Designing a nanobody against a RelE/StbE family toxin

The target is a bacterial addiction module toxin of the RelE/StbE family: MLKPIHLRLFEKEVVKAKKRGKDIEKLKEVMKLLTLDGPLPPKNRNHKLKGDYVGYWECHIEPDWLLVYKKTETEIIFARTGSHSDLF

The starting binder is a nanobody, numbered sequentially along its chain: QVQLVESGGGLVQAGDSLRLSCAASGRISILSAMGWFRQALGKEREFVAVISWDDGTTYYTDSVKGRFTISRDNAKNTVYLQMNSLKPEDTAVYYCARAELGDDVGTIEESEYNYWGQGTQVTVSS

Co-folded model of the target and the binder:
């Protein structure tokens, strides 16, 4: 089980998502699967990022609700969450 | 660095009440849960109560239901444990703990609590 780290920007973006009416329980469910270091279901479309986010991964909480994270041997770092246009 | 500082422990008689406080050194995320554990002399540490920081959903171990109430003050980053009708078997060191991910608070395992206070002693004499 990985130690979860929440970056400050990620925490602000979670609050923003909640204010926009997003179901934060969906986000928590995916975060739990990632923290247990288990595979994500295909619906989450997990994949590596490139460019400025080399070393990070992206998955989908919903089709246009993304979660950006990075794993080490002992930690999982939750970096960003939000719509594609808000993040990229 | 998250630091948790418990206070409010002491020596009381059976039937008395105590209120424990746990102040966090920084802002507690809405994703987190805050909990109380206790460890009696010669026993393993056991779960007491937990509260979700987002919506205030709570869960209690069976032996304290109806007697203990966990609550939070989001503005002060503080969690409380109101302990009523105390019994000698409630004697323990009480620990505040934070789980970074507080989904489904009734299923959070002790290993998911990443930050711990140093503990405060509660002693209930008969």
């Amino acid at each position: 089980m990985l130690k979860p780290i929440h970056l400050r920007l990620f925490e602000k973006e979670v609050v923003k998502a909640k204010k926009r009416g997003k179901d934060i329980e969906k986000l928590k469910e995916v975060m739990k699967l990632l923290t247990l270091d288990g595979p994500l279901p295909p619906k989450n479309r997990n994949h590596k990022l490139k460019g400025d986010y080399v070393g990070y991964w992206e998955c989908h909480i919903e089709p246009d609700w993304l979660l950006v994270y990075k794993k080490t041997e002992t930690e999982i770092i939750f970096a960003r969450t939000g719509s594609h246009s808000d993040l990229f | 660095q998250v630091q948790l500082v418990e206070s409010g422990g002491g020596l009381v008689q059976a039937g008395d009440s105590l209120r424990l406080s746990c102040a966090a050194s920084g802002r507690i995320s809405i994703l987190s849960a805050m909990g109380w554990f206790r460890q009696a002399l010669g026993k393993e540490r056991e779960f007491v109560a937990v509260i979700s920081w987002d919506d205030g959903t709570t869960y209690y171990t069976d032996s304290v239901k109806g007697r203990f109430t966990i609550s939070r003050d989001n503005a002060k980053n503080t969690v409380y444990l109101q302990m009523n009708s105390l019994k000698p078997e409630d004697t323990a060191v009480y620990y505040c703990a934070r789980a970074e991910l507080g989904d489904d608070v009734g299923t959070i395992e002790e290993s998911e609590y990443n930050y711990w206070g140093q503990g405060t002693q509660v002693t209930v004499s008969s």

Every structure here, and every gain, loss or tie in binding, is a computed estimate rather than a measurement.

Does binding survive N114D, in the binder's CDR3 loop, intact? Prediction: no, it weakens. The swap turns a neutral amide into an acid, but neither design settles into a reliable pose, so contacts cannot explain the loss. The starting design remains the incumbent, the best so far.

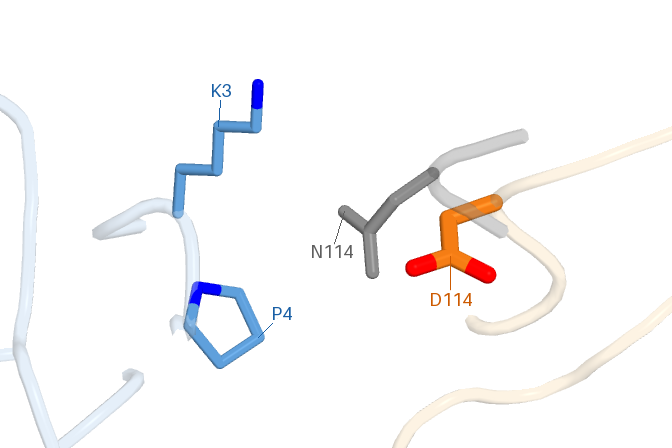
N114D near target Lys3 and Pro4, with the old side chain gray, the new one orange and target residues blue. Throughout, dashed lines are the polar contacts of just the one model drawn; only those that persist from model to model count as bonds in the text.

How does a mutant with I30G in CDR1 and L101F and I108Y in CDR3 compare with the incumbent? Prediction: it falls short. One side chain disappears and two become aromatic. With the pose still uncertain, no single swap can be blamed.

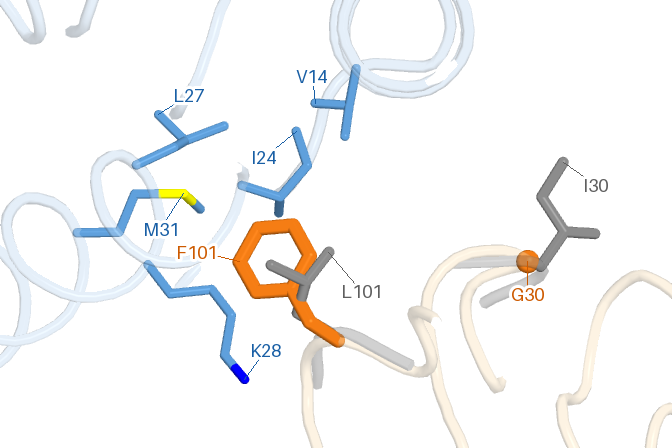
L101F and I30G near target Val14, Lys28 and Met31, with the old binder laid onto the new pose.

Will R27W in CDR1, with E100A and G102E in CDR3, let the binder engage more strongly? Prediction: no, less strongly. Two charges go and another arrives, again without a dependable pose to interpret.

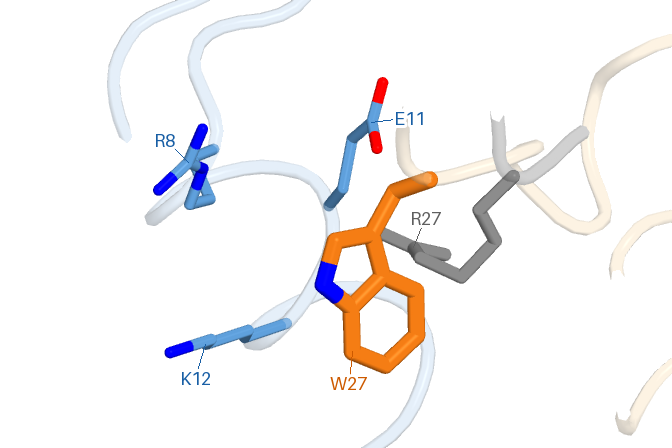
R27W near target Arg8, Glu11 and Lys12.

Do D54Q in CDR2 and E100Q and D103N in CDR3 reduce binding? Prediction: yes, they reduce it. Replacing these acids with neutral amides leaves the binder's placement unresolved.

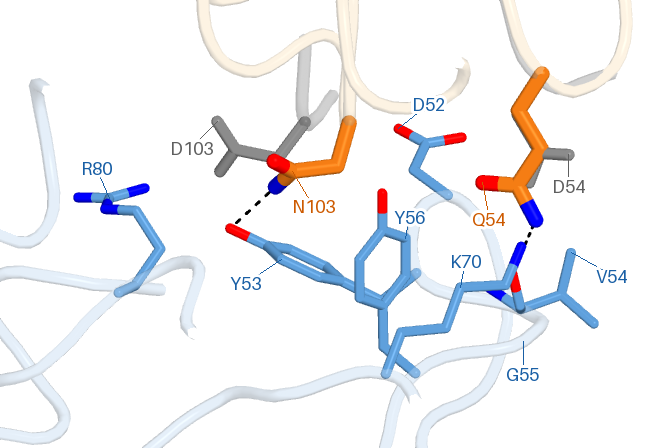
D103N and D54Q near target Tyr53, Tyr56 and Arg80, with the old binder laid onto the new pose.

S29R, D54Q and L101T, one in each binding loop: keep or toss? Prediction: toss, as binding worsens. The mutant is more positive and less hydrophobic, but offers no trustworthy contacts to say whether either matters.

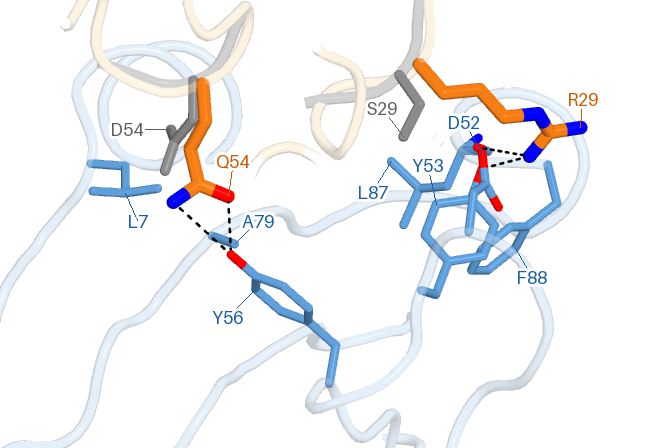
D54Q and S29R near target Leu7, Tyr53 and Phe88, with the old binder laid onto the new pose.

Does the CDR3 mutant E100Y hold onto the target as well as before? Prediction: no, it holds on less well. A ring in place of the acid brings no settled pose, and the starting design stays.

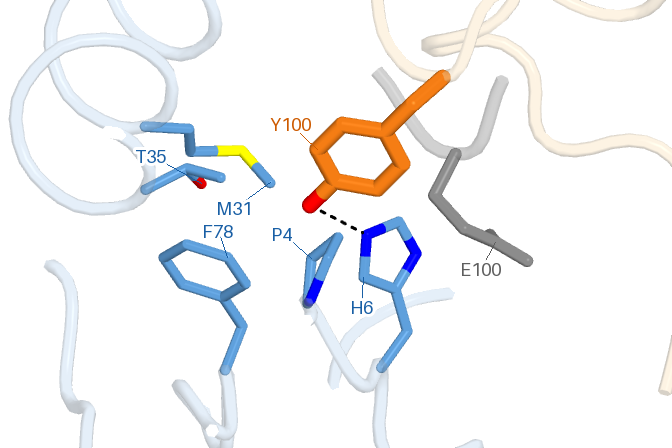
E100Y near target Pro4, His6 and Met31.

Does binding survive S29Y, in CDR1, intact? Prediction: yes, and it improves greatly. Where the serine version had no reliable pose, the binder's Tyr29 rests against Ile5 and His6 on a target strand. A broad ring can cover surface that serine cannot reach, which probably anchors the loop. This mutant becomes the incumbent.

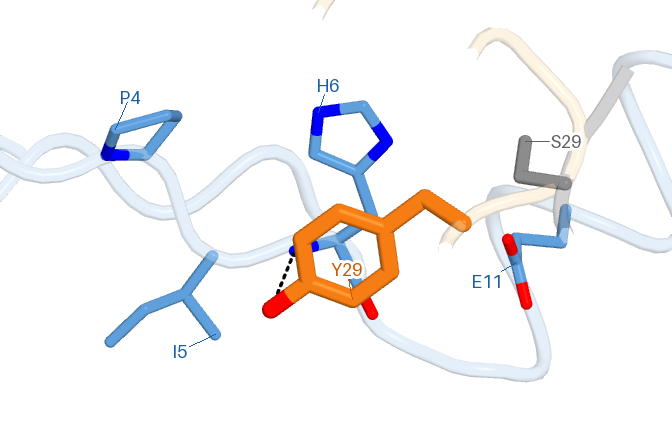
S29Y with target Pro4, Ile5, His6 and Glu11.

How does the CDR2 mutant D54K compare with the incumbent? Prediction: it falls far short. The binder's Asp54 forms a salt bridge with target Lys18. Lysine reverses that charge, and the binder adopts a different pose, with Lys54 close to the target's likewise positive Arg80. The lost charge pairing is a likely cause.

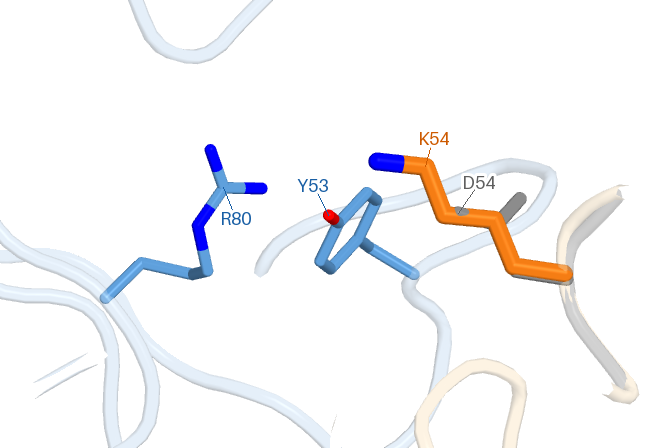
D54K near target Tyr53 and Arg80, with the old binder laid onto the new pose.

Will L101I, in CDR3, let the binder engage more strongly? Prediction: yes, more strongly. Leucine lies against Met31 and Lys32 on a target helix, and isoleucine reaches Lys28 as well. Equally large but branched nearer the backbone, it seems to fit better against the methionine and the lysines' hydrocarbon stems. L101I joins S29Y in the incumbent.

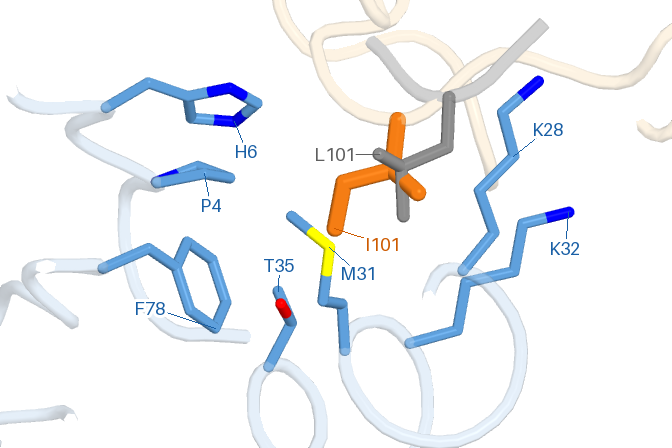
L101I among target Lys28, Met31, Lys32 and their neighbors.

Does N114L reduce binding? Prediction: no, binding holds about level. Asparagine and leucine both touch target Pro4. Elsewhere the binder's Asp104 gains a backbone hydrogen bond to target Glu25, with no clear benefit. The incumbent is unchanged.

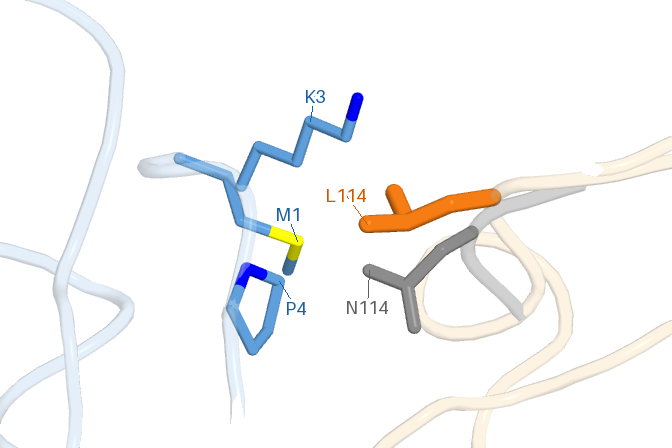
N114L with target Met1, Lys3 and Pro4.

I101A: keep or toss? Prediction: toss, as binding worsens sharply. Isoleucine contacts target Lys28, Met31 and Lys32, whereas alanine only grazes Lys28. CDR1 suffers too: Tyr29 loses a hydrogen bond to the backbone of target His6, Ile30 leaves target Val14, and Leu31 leaves His6. Bulk at 101 apparently helps seat both loops.

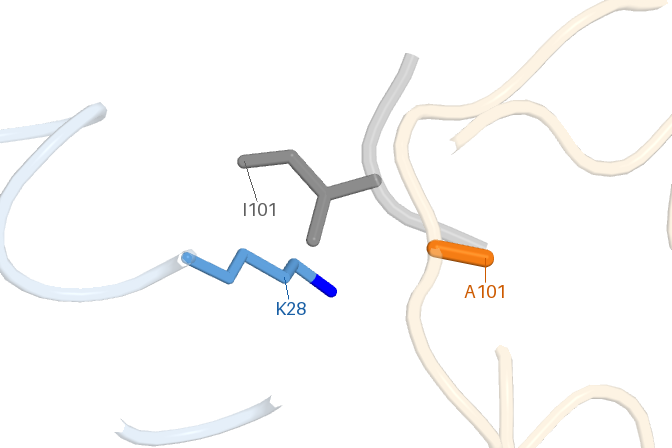
I101A near target Lys28, with the old binder laid onto the new pose.

Does a mutant with Y29S, G102A and D103L hold on as well as before? Prediction: no, far less well. Ser29 hydrogen-bonds to target Glu11 but gives up the ring's packing and its bond to the His6 backbone. Ala102 loses glycine's backbone hydrogen bond to target Lys28. Leu103 meets target Lys18 instead of forming aspartate's salt bridge with Lys32, and the pose shifts. Removing the tyrosine probably contributes, given its earlier effect, but the swaps are not separated here.

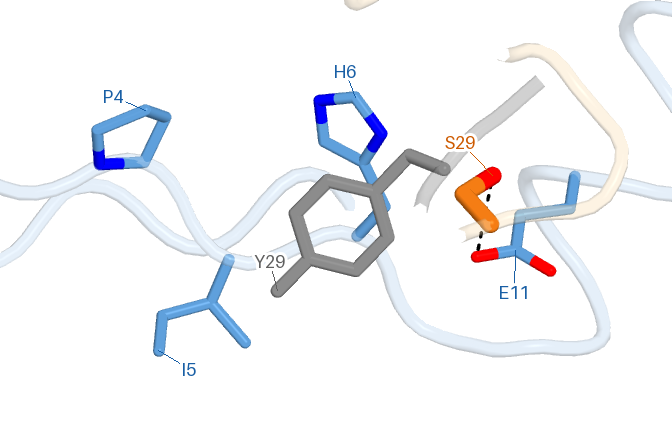
Y29S with target Pro4, Ile5, His6 and Glu11.

Does binding survive S32A in CDR1, with D103F and N114L in CDR3, intact? Prediction: yes, and it improves. The binder's Asp103 pairs with target Lys32 but sits near the like-charged Glu25. Phenylalanine trades both effects for packing along target Glu25, Lys28, Glu29 and Lys32, whose long side chains can support a ring. Leu114 now touches target Met1 and Lys3 rather than Pro4, while binder position 32 makes no lasting contact either way. Since N114L alone was neutral, Phe103 is a plausible source of the gain, though it is not tested alone. All three swaps enter the incumbent.

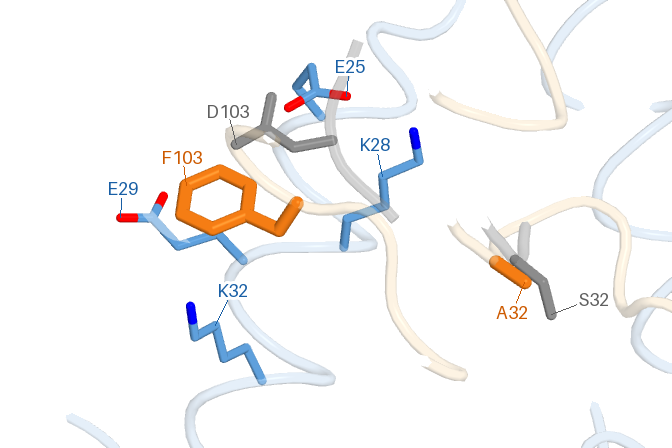
D103F and S32A, with target Glu25, Lys28, Glu29 and Lys32.

How does the D54Y mutant compare with the incumbent? Prediction: it falls far short. Here the binder's Asp54 makes a salt bridge with target Lys28 and a backbone hydrogen bond with Lys18. Tyrosine instead leans on target Val15, the pose shifts, and Tyr29 loses its bond to the target's His6 backbone. Together with D54K, this suggests that the lysine-rich patch favors a small acid.

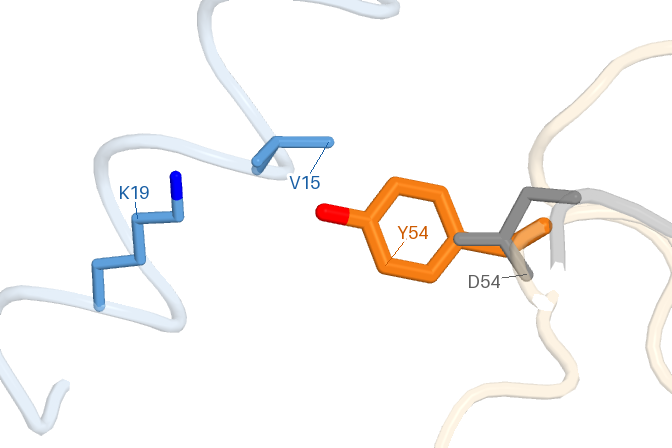
D54Y near target Val15 and Lys19, with the old binder laid onto the new pose.

Will L31I, I101T and G102A let the binder engage more strongly? Prediction: no, much less strongly. Binder position 31 keeps target Lys28 and Met31 but exchanges Phe10 and Val14 for His6. Ile101, which in the incumbent spans target Pro4, Lys28, Met31, Lys32, Thr35 and Phe78, gives way to a smaller, polar threonine touching only Met31. Ala102 loses the backbone bond to target Lys28. Any of these losses could contribute.

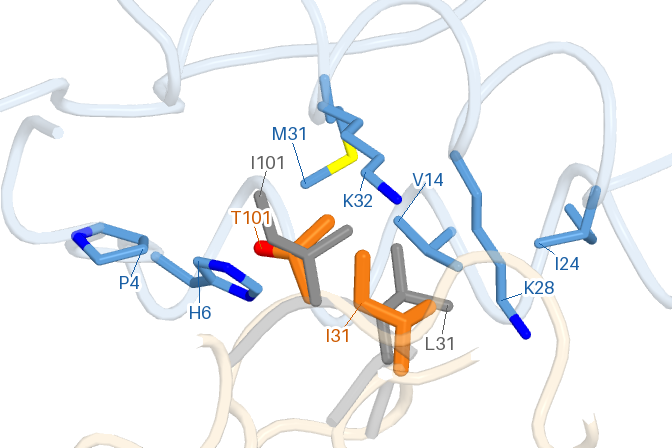
L31I and I101T among target His6, Val14, Lys28 and Met31.

Does G102R, in CDR3, reduce binding? Prediction: yes, it reduces it. The backbone hydrogen bond to target Lys28 persists, but the binder's Leu31 and Ile101 stop packing against that lysine, and Glu100 loses a backbone bond to target His6. Ile101 picks up His6, evidently not enough to compensate. A side chain here may disturb a loop shape that glycine permits.

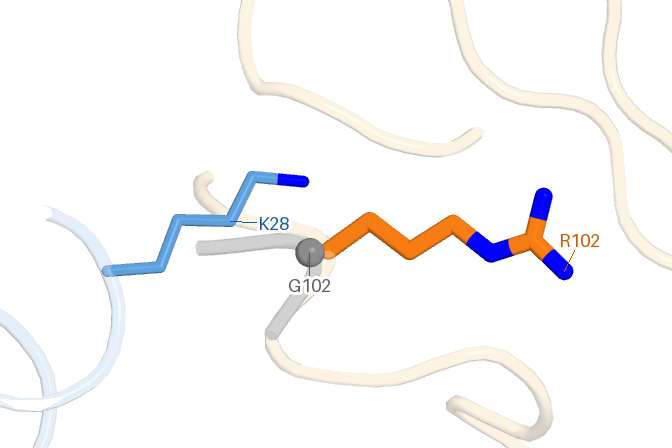
G102R beside target Lys28.

I30H, in CDR1: keep or toss? Prediction: toss, as binding worsens greatly. Histidine keeps the backbone hydrogen bond to target Glu11 but loses isoleucine's packing against Glu11 and Val14, and the binder takes a different pose. A polar ring seems a poor substitute for an aliphatic side chain on this helix.

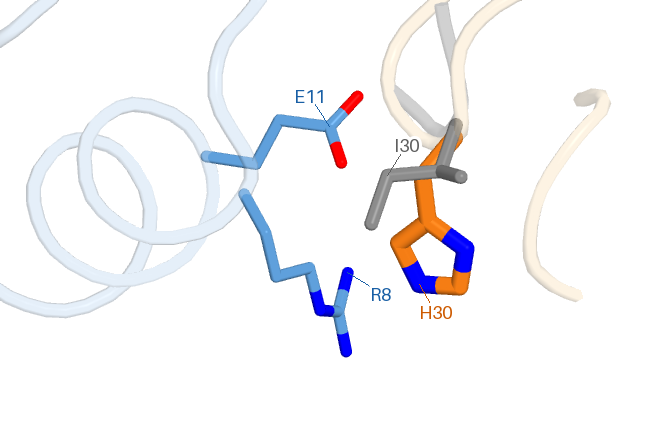
I30H near target Arg8 and Glu11, with the old binder laid onto the new pose.

The best design overall carries S29Y, S32A, L101I, D103F and N114L. It has a confidently modelled interface and is predicted to bind far better than the start: QVQLVESGGGLVQAGDSLRLSCAASGRIYILAAMGWFRQALGKEREFVAVISWDDGTTYYTDSVKGRFTISRDNAKNTVYLQMNSLKPEDTAVYYCARAEIGFDVGTIEESEYLYWGQGTQVTVSS

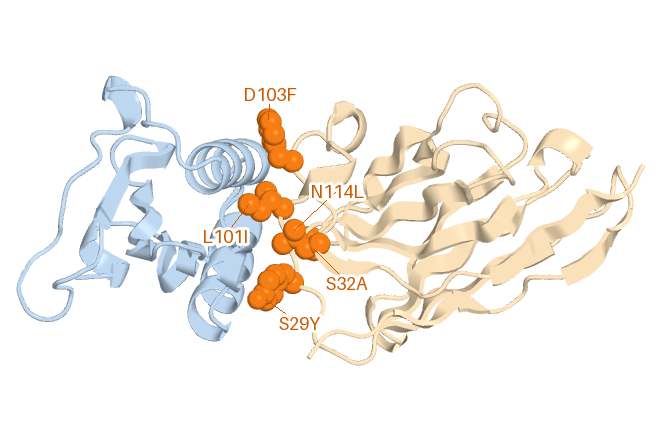
The final complex, with the target pale blue, the binder pale orange and side chains that differ from the start as orange spheres.

So what does this target want from a binder? The predictions favor hydrophobic packing across its N-terminal strand and neighboring helices. In CDR1, that means tyrosine at 29 against target Ile5 and His6, and aliphatic residues at 30 and 31 against target Val14. In CDR3, it means isoleucine at 101, reaching target Met31 and Phe78, a flexible glycine at 102 and, less certainly, phenylalanine at 103.

Polar contacts complete the modelled interface, notably the binder's Asp54 with target Lys18 and Lys28. Binder Arg27 and Glu112 also pair with target Glu11 and Lys32, respectively, though neither is tested alone. The predictions argue against replacing the acid at 54 with lysine or tyrosine, shrinking 101, or putting histidine at 30 or arginine at 102.